Target, an ImpE family protein from Snodgrassella: MTITSSNHDKPSTLQQWMADRSITTLIQETEQQIKISPTDPAQRWLLFQLLCLLGDWQRALKQLQVCAQMQSGFEQEAHAYRGLITCEIYRKECFAGRKRPGFIQPPPAWVDQLLDAIALNQSGDEEKADEIREGALGSGKDVSGVIEPGGEFAWIADSDTWLGPTIELVTGGIYTWLPFEQLSAISSEQPKTILDLLWKPALITLKDGSEHHAFLLARCCGSESAGESLMLCRETTWQEHGQTSVRALGQKTWQTDQNDIGILEMTSCTFADNKEAING

Starting design, a 66-residue minibinder: MNILERLLEAFRRRKDDDDSTRKRRFPDDEDFFDRLFRRSISSLEDLRANKGGWLGAAIAAFYNQS

This is the structural model for those sequences.
């Protein structure tokens, strides 16, 4: 019996090249290739993706603009990626307590309380933030369902307590929080490119039956400056602060009663109806 | 237990550690990251084709809504 994978098929020259280099080195080498062949849009597209990994949004936007000027018919793509970068900048402002995310449907009060708690943390009122977050997460509803991989669960939440049982996503150019209780299903594909480490395409179905094509935020906010392993979503770290804060970096990870699930692993999640639940 | 208590308990179970940081490493699948980088180098042509799948639909949604 022959077992075959990329590792077992002997790495390509490109695979060896990537294994021997840091992201910073890859960027420098890509820049050199652009100097040698300045009209090659593929090298600029690679540079764009690497700059997004680093969170160097200013340089990423410049490369996106140049790449789009080199390519006829690239306007929809450039518009979308410009929008995603704008949402990442806005997302950082939300976690800094200066902005609020959008919503598809009116959020329940506990979501507003989570956002209030973030603002209190960021203004230095740690004890009040802890009180508010405890109340918010105490009033959130348990949502059961089935996640792939992982199986059946009785409850699910982001492993980051600032988010609790909410999803971060971008739909229609708007950075959005969506509580799990409003969801019917999520479908996504296995990641294919570097950009999927940040913005994982998905189809979101709400309890009202509406469908929304979206990007899941698959990397935790702030991971671009947390070291290469976290930047590349190779791991998740959690750090405890105060009484109610557990903050995550690296690959966004959801917690259930059975296990934890990384967003890049997840391909499907279905959520049970809320109507017969008296206890939660 | 409410969600907060469950998440705090999950944090504490992940690994006994001498600092306030816990971690989970995903399987070190060399094929996975190699495929991502290889596809990223050639992905401009795939993106221009803009064929079905969730990426194409999510991109189109930006155009139609924003």
């Amino acid at each position: 019996m022959t077992i075959t994978s990329s590792n077992h098929d002997k790495p390509s020259t490109l695979q060896q090249w990537m294994a021997d280099r840091s992201i910073t080195t890859l960027i420098q080498e890509t820049e050199q290739q652009i100097k040698i062949s300045p009209t090659d849009p593929a090298q600029r597209w690679l540079l764009f993706q690497l700059l997004c990994l680093l969170g160097d949004w200013q340089r990423a936007l410049k490369q996106l603009q140049v790449c789009a000027q080199m390519q006829s018919g690239f306007e929809q793509e450039a518009h979308a990626y410009r929008g995603l970068i704008t949402c990442e900048i806005y997302r950082k402002e939300c976690f800094a307590g200066r902005k609020r995310p959008g919503f598809i449907q009116p959020p329940p009060a506990w979501v507003d309380q989570l956002l209030d708690a973030i603002a209190l943390n960021q203004s230095g009122d740690e004890e009040k933030a802890d009180e508010i977050r405890e109340g918010a997460l105490g009033s959130g509803k348990d949502v059961s369902g089935v996640i792939e991989p992982g199986g059946e669960f009785a409850w699910i939440a982001d492993s980051d307590t600032w988010l609790g049982p909410t999803i971060e996503l971008v739909t229609g150019g708007i950075y959005t929080w969506l509580p799990f209780e409003q969801l019917s299903a999520i479908s996504s594909e296995q990641p294919k490119t570097i950009l999927d480490l940040l913005w994982k395409p998905a189809l979101i179905t709400l309890k009202d039956g509406s469908e929304h094509h979206a990007f899941l935020l698959a990397r935790c906010c702030g991971s671009e400056s947390a070291g290469e392993s976290l930047m590349l979503c190779r791991e998740t770290t959690w750090q405890e602060h105060g009484q109610t804060s557990v903050r995550a970096l690296g690959q966004k990870t959801w917690q259930t009663d059975q296990n934890d699930i990384g967003i890049l692993e997840m391909t499907s999640c279905t959520f049970a109806d809320n109507k017969e639940a008296i206890n939660g | 237990m409410n969600i907060l208590e469950r998440l705090l308990e999950a944090f504490r179970r992940r690994k006994d550690d001498d600092d306030s940081t816990r971690k989970r490493r995903f399987p070190d699948d060399e094929d996975f990251f190699d495929r991502l980088f290889r596809r990223s180098i050639s992905s401009l042509e795939d993106l221009r084709a803009n064929k079905g799948g969730w990426l194409g639909a999510a991109i189109a949604a930006f155009y139609n809504q924003s």

The site was an extended one. The binder's first helix lay near target W155 and Q255, and its strand paired with target T236 and W238. Its second helix ran from target P191 past I194 to W45, and its third reached target F215 and A80. All structures and binding effects here were computed rather than measured, and may be mistaken.

Step 1 introduced R24->K + Y63->Q, and the target was predicted to find the binder an unchanged partner. On the strand, K24 kept the backbone bond to target T236 and the salt bridge to D260, but lost the bridge to E265. In the third helix, Q63 rested on target Q76 as the tyrosine had. The starting design remained the reference.

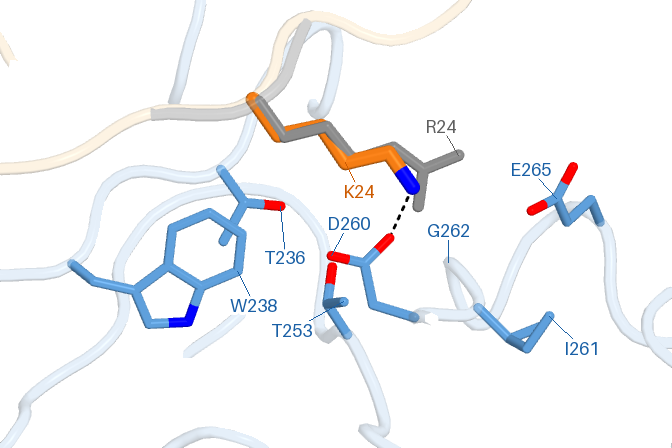
R24->K near target T236, W238, D260 and E265, with the old side chain gray, the new one orange and target residues blue. These views use one predicted model apiece and draw its polar contacts as dashes; the discussion ignores those that don't recur across predictions.

Carrying K23->G + L36->F in step 2, the design was expected to bind more weakly than the reference. Glycine gave up the packing against target T237 and may have loosened the strand, since binder S20 lost its backbone bond to target E240. In the second helix, F36 kept leucine's neighbours, so its share of the loss was unclear.

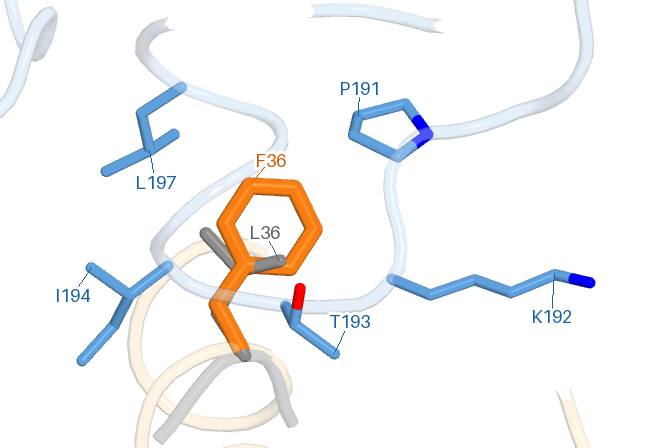
L36->F beside target P191, K192, T193 and L197.

Step 3, R14->M + R25->K, read as a non-event for predicted binding. In the first helix, M14 still leaned on target W238 but lost the hydrogen bond to Q255 and the salt bridge to D260. On the strand, K25 no longer bridged to target E235 but escaped the like charge of target R234, perhaps an even trade.

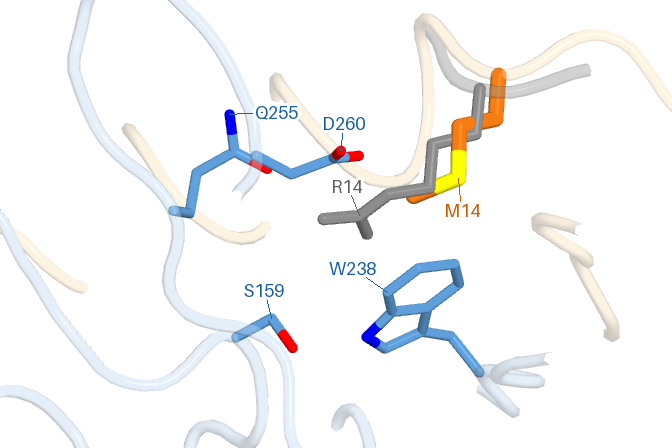
R14->M among target S159, W238, Q255 and D260.

With S40->R + L55->V in step 4, modelled recognition of the target deteriorated sharply. The small second-helix serine had hydrogen-bonded to target Q49 and the I194 backbone. Arginine lost those bonds and came close to the like charge of target R21, suggesting a mismatch in size and charge. In the third helix, the shorter V55 kept target P201 but lost F215.

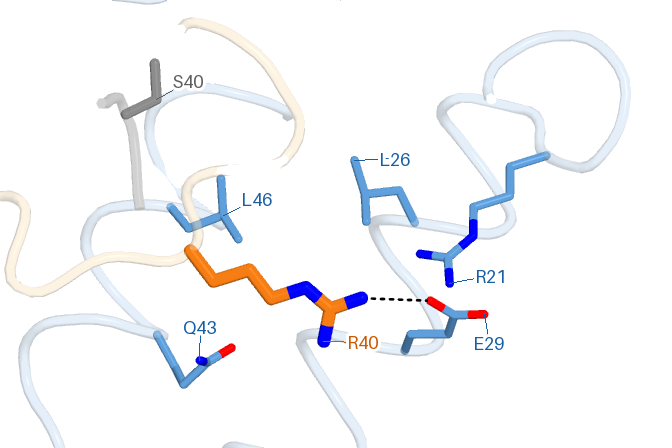
S40->R near target R21, L26 and L46, with the old binder laid onto the new pose.

In step 5, the F32->M + L44->I variant was computed to perform worse than the reference. Both changes lay in the second helix. Binder L44 had nestled among target P41, W45, C67 and F74, whereas the beta-branched isoleucine met only W45 and Q71, possibly a poorer fit. M32 kept target P191 and added L197 and L264 without rescuing the pair.

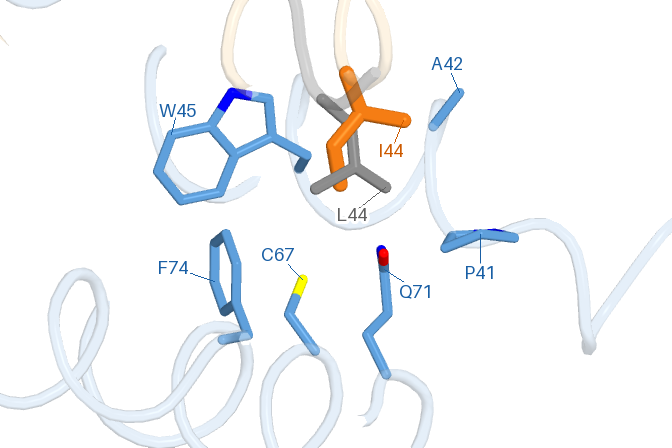
L44->I among target P41, W45, C67, Q71 and F74.

Step 6 introduced R6->V + D31->S, and the target was predicted to find the binder a looser partner. In the first helix, V6 still touched target W155 but could not form the salt bridge to D142. That seemed the likelier cause, since binder position 31 had no steady target contact before or after.

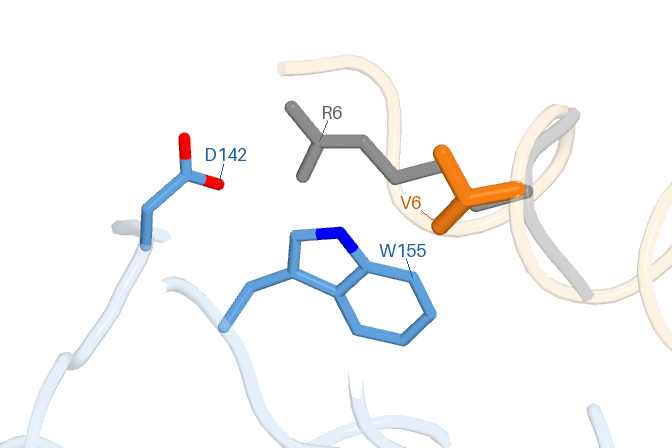
R6->V beside target D142 and W155.

Carrying F11->T + S40->T in step 7, the design was expected to bind much like the reference. In the first helix, T11 kept target V246 but lost the ring's packing against W238, Q239 and E240. T40 let go of target Q49 yet still hydrogen-bonded to the I194 backbone, suggesting that a small hydroxyl side chain sufficed.

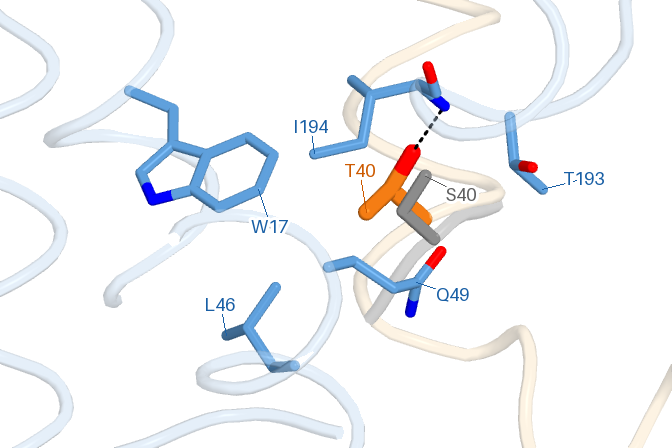
S40->T near target L46, Q49, T193 and I194.

Step 8, S20->K + Q65->N, amounted to a non-event for computed binding. Both were loop positions. Binder residue 20 held target E240 through its backbone, which lysine could also do, and N65 lay against target G172 as glutamine had.

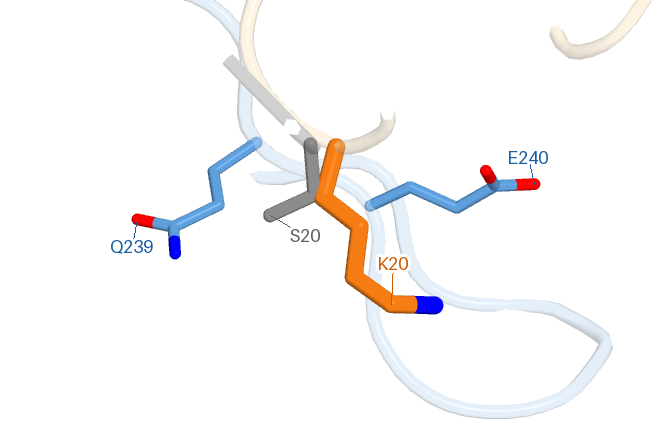
S20->K beside target Q239 and E240.

With F37->W + R39->N in step 9, predicted recognition of the target improved. In the second helix, F37 had touched target M18 and I194. The larger indole reached target L14, L26, L46 and L50 as well as I194, plausibly filling this hydrophobic patch better. N39 replaced packing against target K192 with a hydrogen bond to its backbone. Either could have helped, and both were carried forward in the new reference.

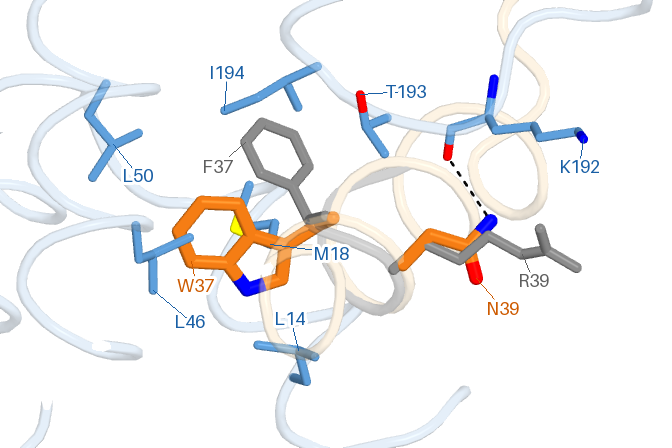
F37->W + R39->N among target L14, M18, L46, L50, K192 and I194.

In step 10, the T21->Q + F32->M variant performed worse than the reference in the prediction. Binder loop position 21 went from grazing the target to having no steady contact. M32 again added target L197 and L264, but binder D28 lost its salt bridge to target R234 as binder D31 gained one, and binder N39 lost its bond to target K192. The second helix may have shifted.

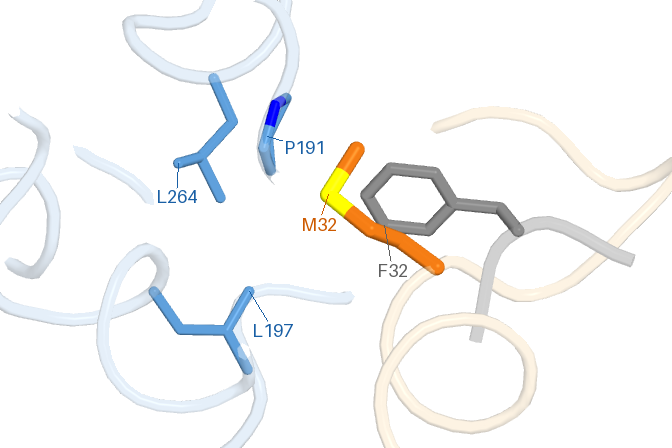
F32->M beside target P191, L197 and L264.

Step 11 introduced R22->D + W54->N, and the target was expected to find the binder a looser partner. On the strand, D22 reversed the charge but kept the backbone bond to target W238. In the third helix, N54 gained a hydrogen bond to the backbone of target S187 but lost the indole's contacts with L203 and H213. Either the new charge or the added polarity might have been responsible.

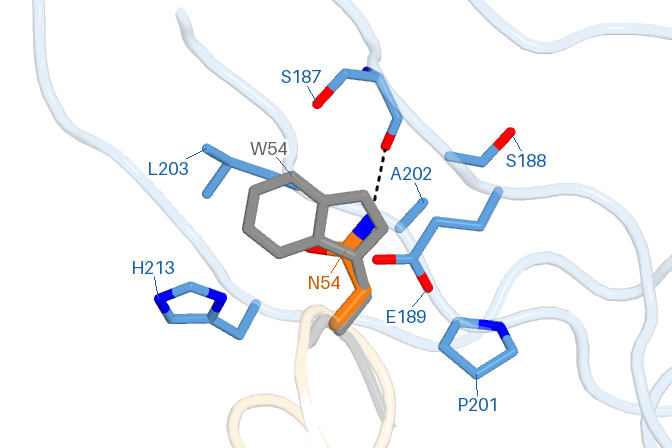
W54->N among target S187, E189, P201, L203 and H213.

Carrying R48->L + W54->L in step 12, the design was predicted to bind more strongly than the reference. In the second helix, L48 kept target Q71 and added hydrophobic contact with F74. Nearby, binder K51 gained a salt bridge to target E77 and a hydrogen bond to the G73 backbone. L54 retained only target S188, E189 and A202, so the indole's wider reach appeared dispensable. Both changes went into the reference.

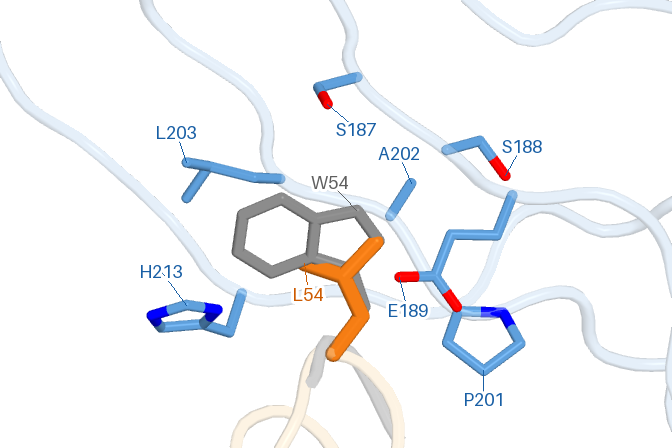
W54->L among target S188, E189, A202, L203 and H213.

Step 13, F11->N + L44->N, read as a loss for predicted binding. N11 touched target V246 and hydrogen-bonded to E240. N44 hydrogen-bonded to target Q71 but abandoned A42, W45, C67 and F74. Since losing the F11 ring had been tolerated in step 7, the polar residue in the largely nonpolar pocket around position 44 was the likelier cause.

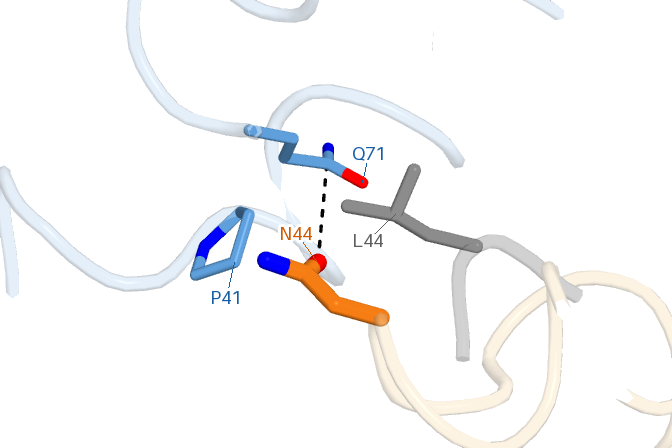
L44->N near target P41 and Q71, with the old binder laid onto the new pose.

With D28->G + L36->F in step 14, computed recognition of the target deteriorated sharply. The loop glycine lost the packing and salt bridge with target R234, while F36 kept target P191 and L197 but lost K192 and T193. A looser loop and a bulkier ring may both have contributed.

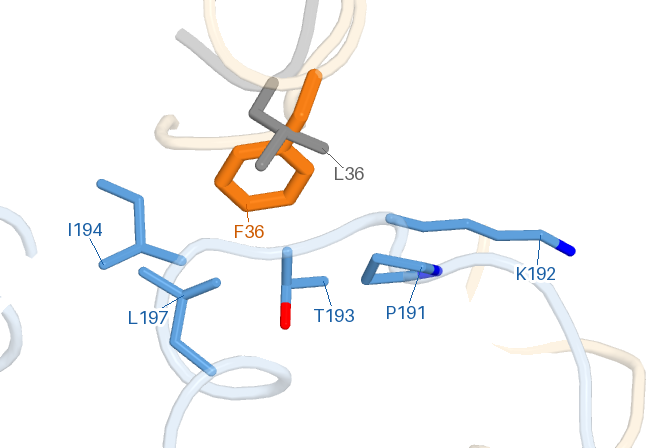
L36->F near target P191, K192, T193 and L197, with the old binder laid onto the new pose.

The best design overall came from step 12. It carried F37->W + R39->N + R48->L + W54->L, had a confidently modelled interface, and was predicted to bind better than the start.

Final sequence: MNILERLLEAFRRRKDDDDSTRKRRFPDDEDFFDRLWRNSISSLEDLLANKGGLLGAAIAAFYNQS

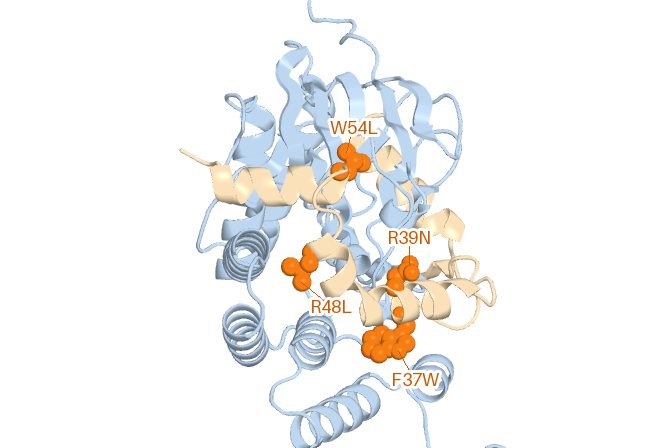
The whole final complex, with the target pale blue, the binder pale orange and the side chains that differ from the start as orange spheres.

The predictions favored a second helix with well-fitted hydrophobic side chains, though changes always came in pairs and each assignment was an inference. On the binder, that meant tryptophan at 37 for the patch around target L46 and L50, and leucines at 44 and 48 near target F74. Between them, binder N39 and a small hydroxyl side chain at 40 bonded to the backbone of target K192 and I194. In the third helix, leucine sufficed at 54, with L55 and the untested F62 against target F215. The predictions also favored keeping the strand pairing, a positive residue at binder position 6 for target D142, and a negative one at 28 for target R234.

Binder positions 11, 14, 20, 24, 25, 63 and 65 tolerated the substitutions tried. The main features to avoid, judged by weaker predicted binding, were arginine at 40, phenylalanine at 36, methionine at 32, isoleucine or asparagine at 44, and glycine at 23 or 28. Aspartate at 22, asparagine at 54 and valine at 55 also remained suspect.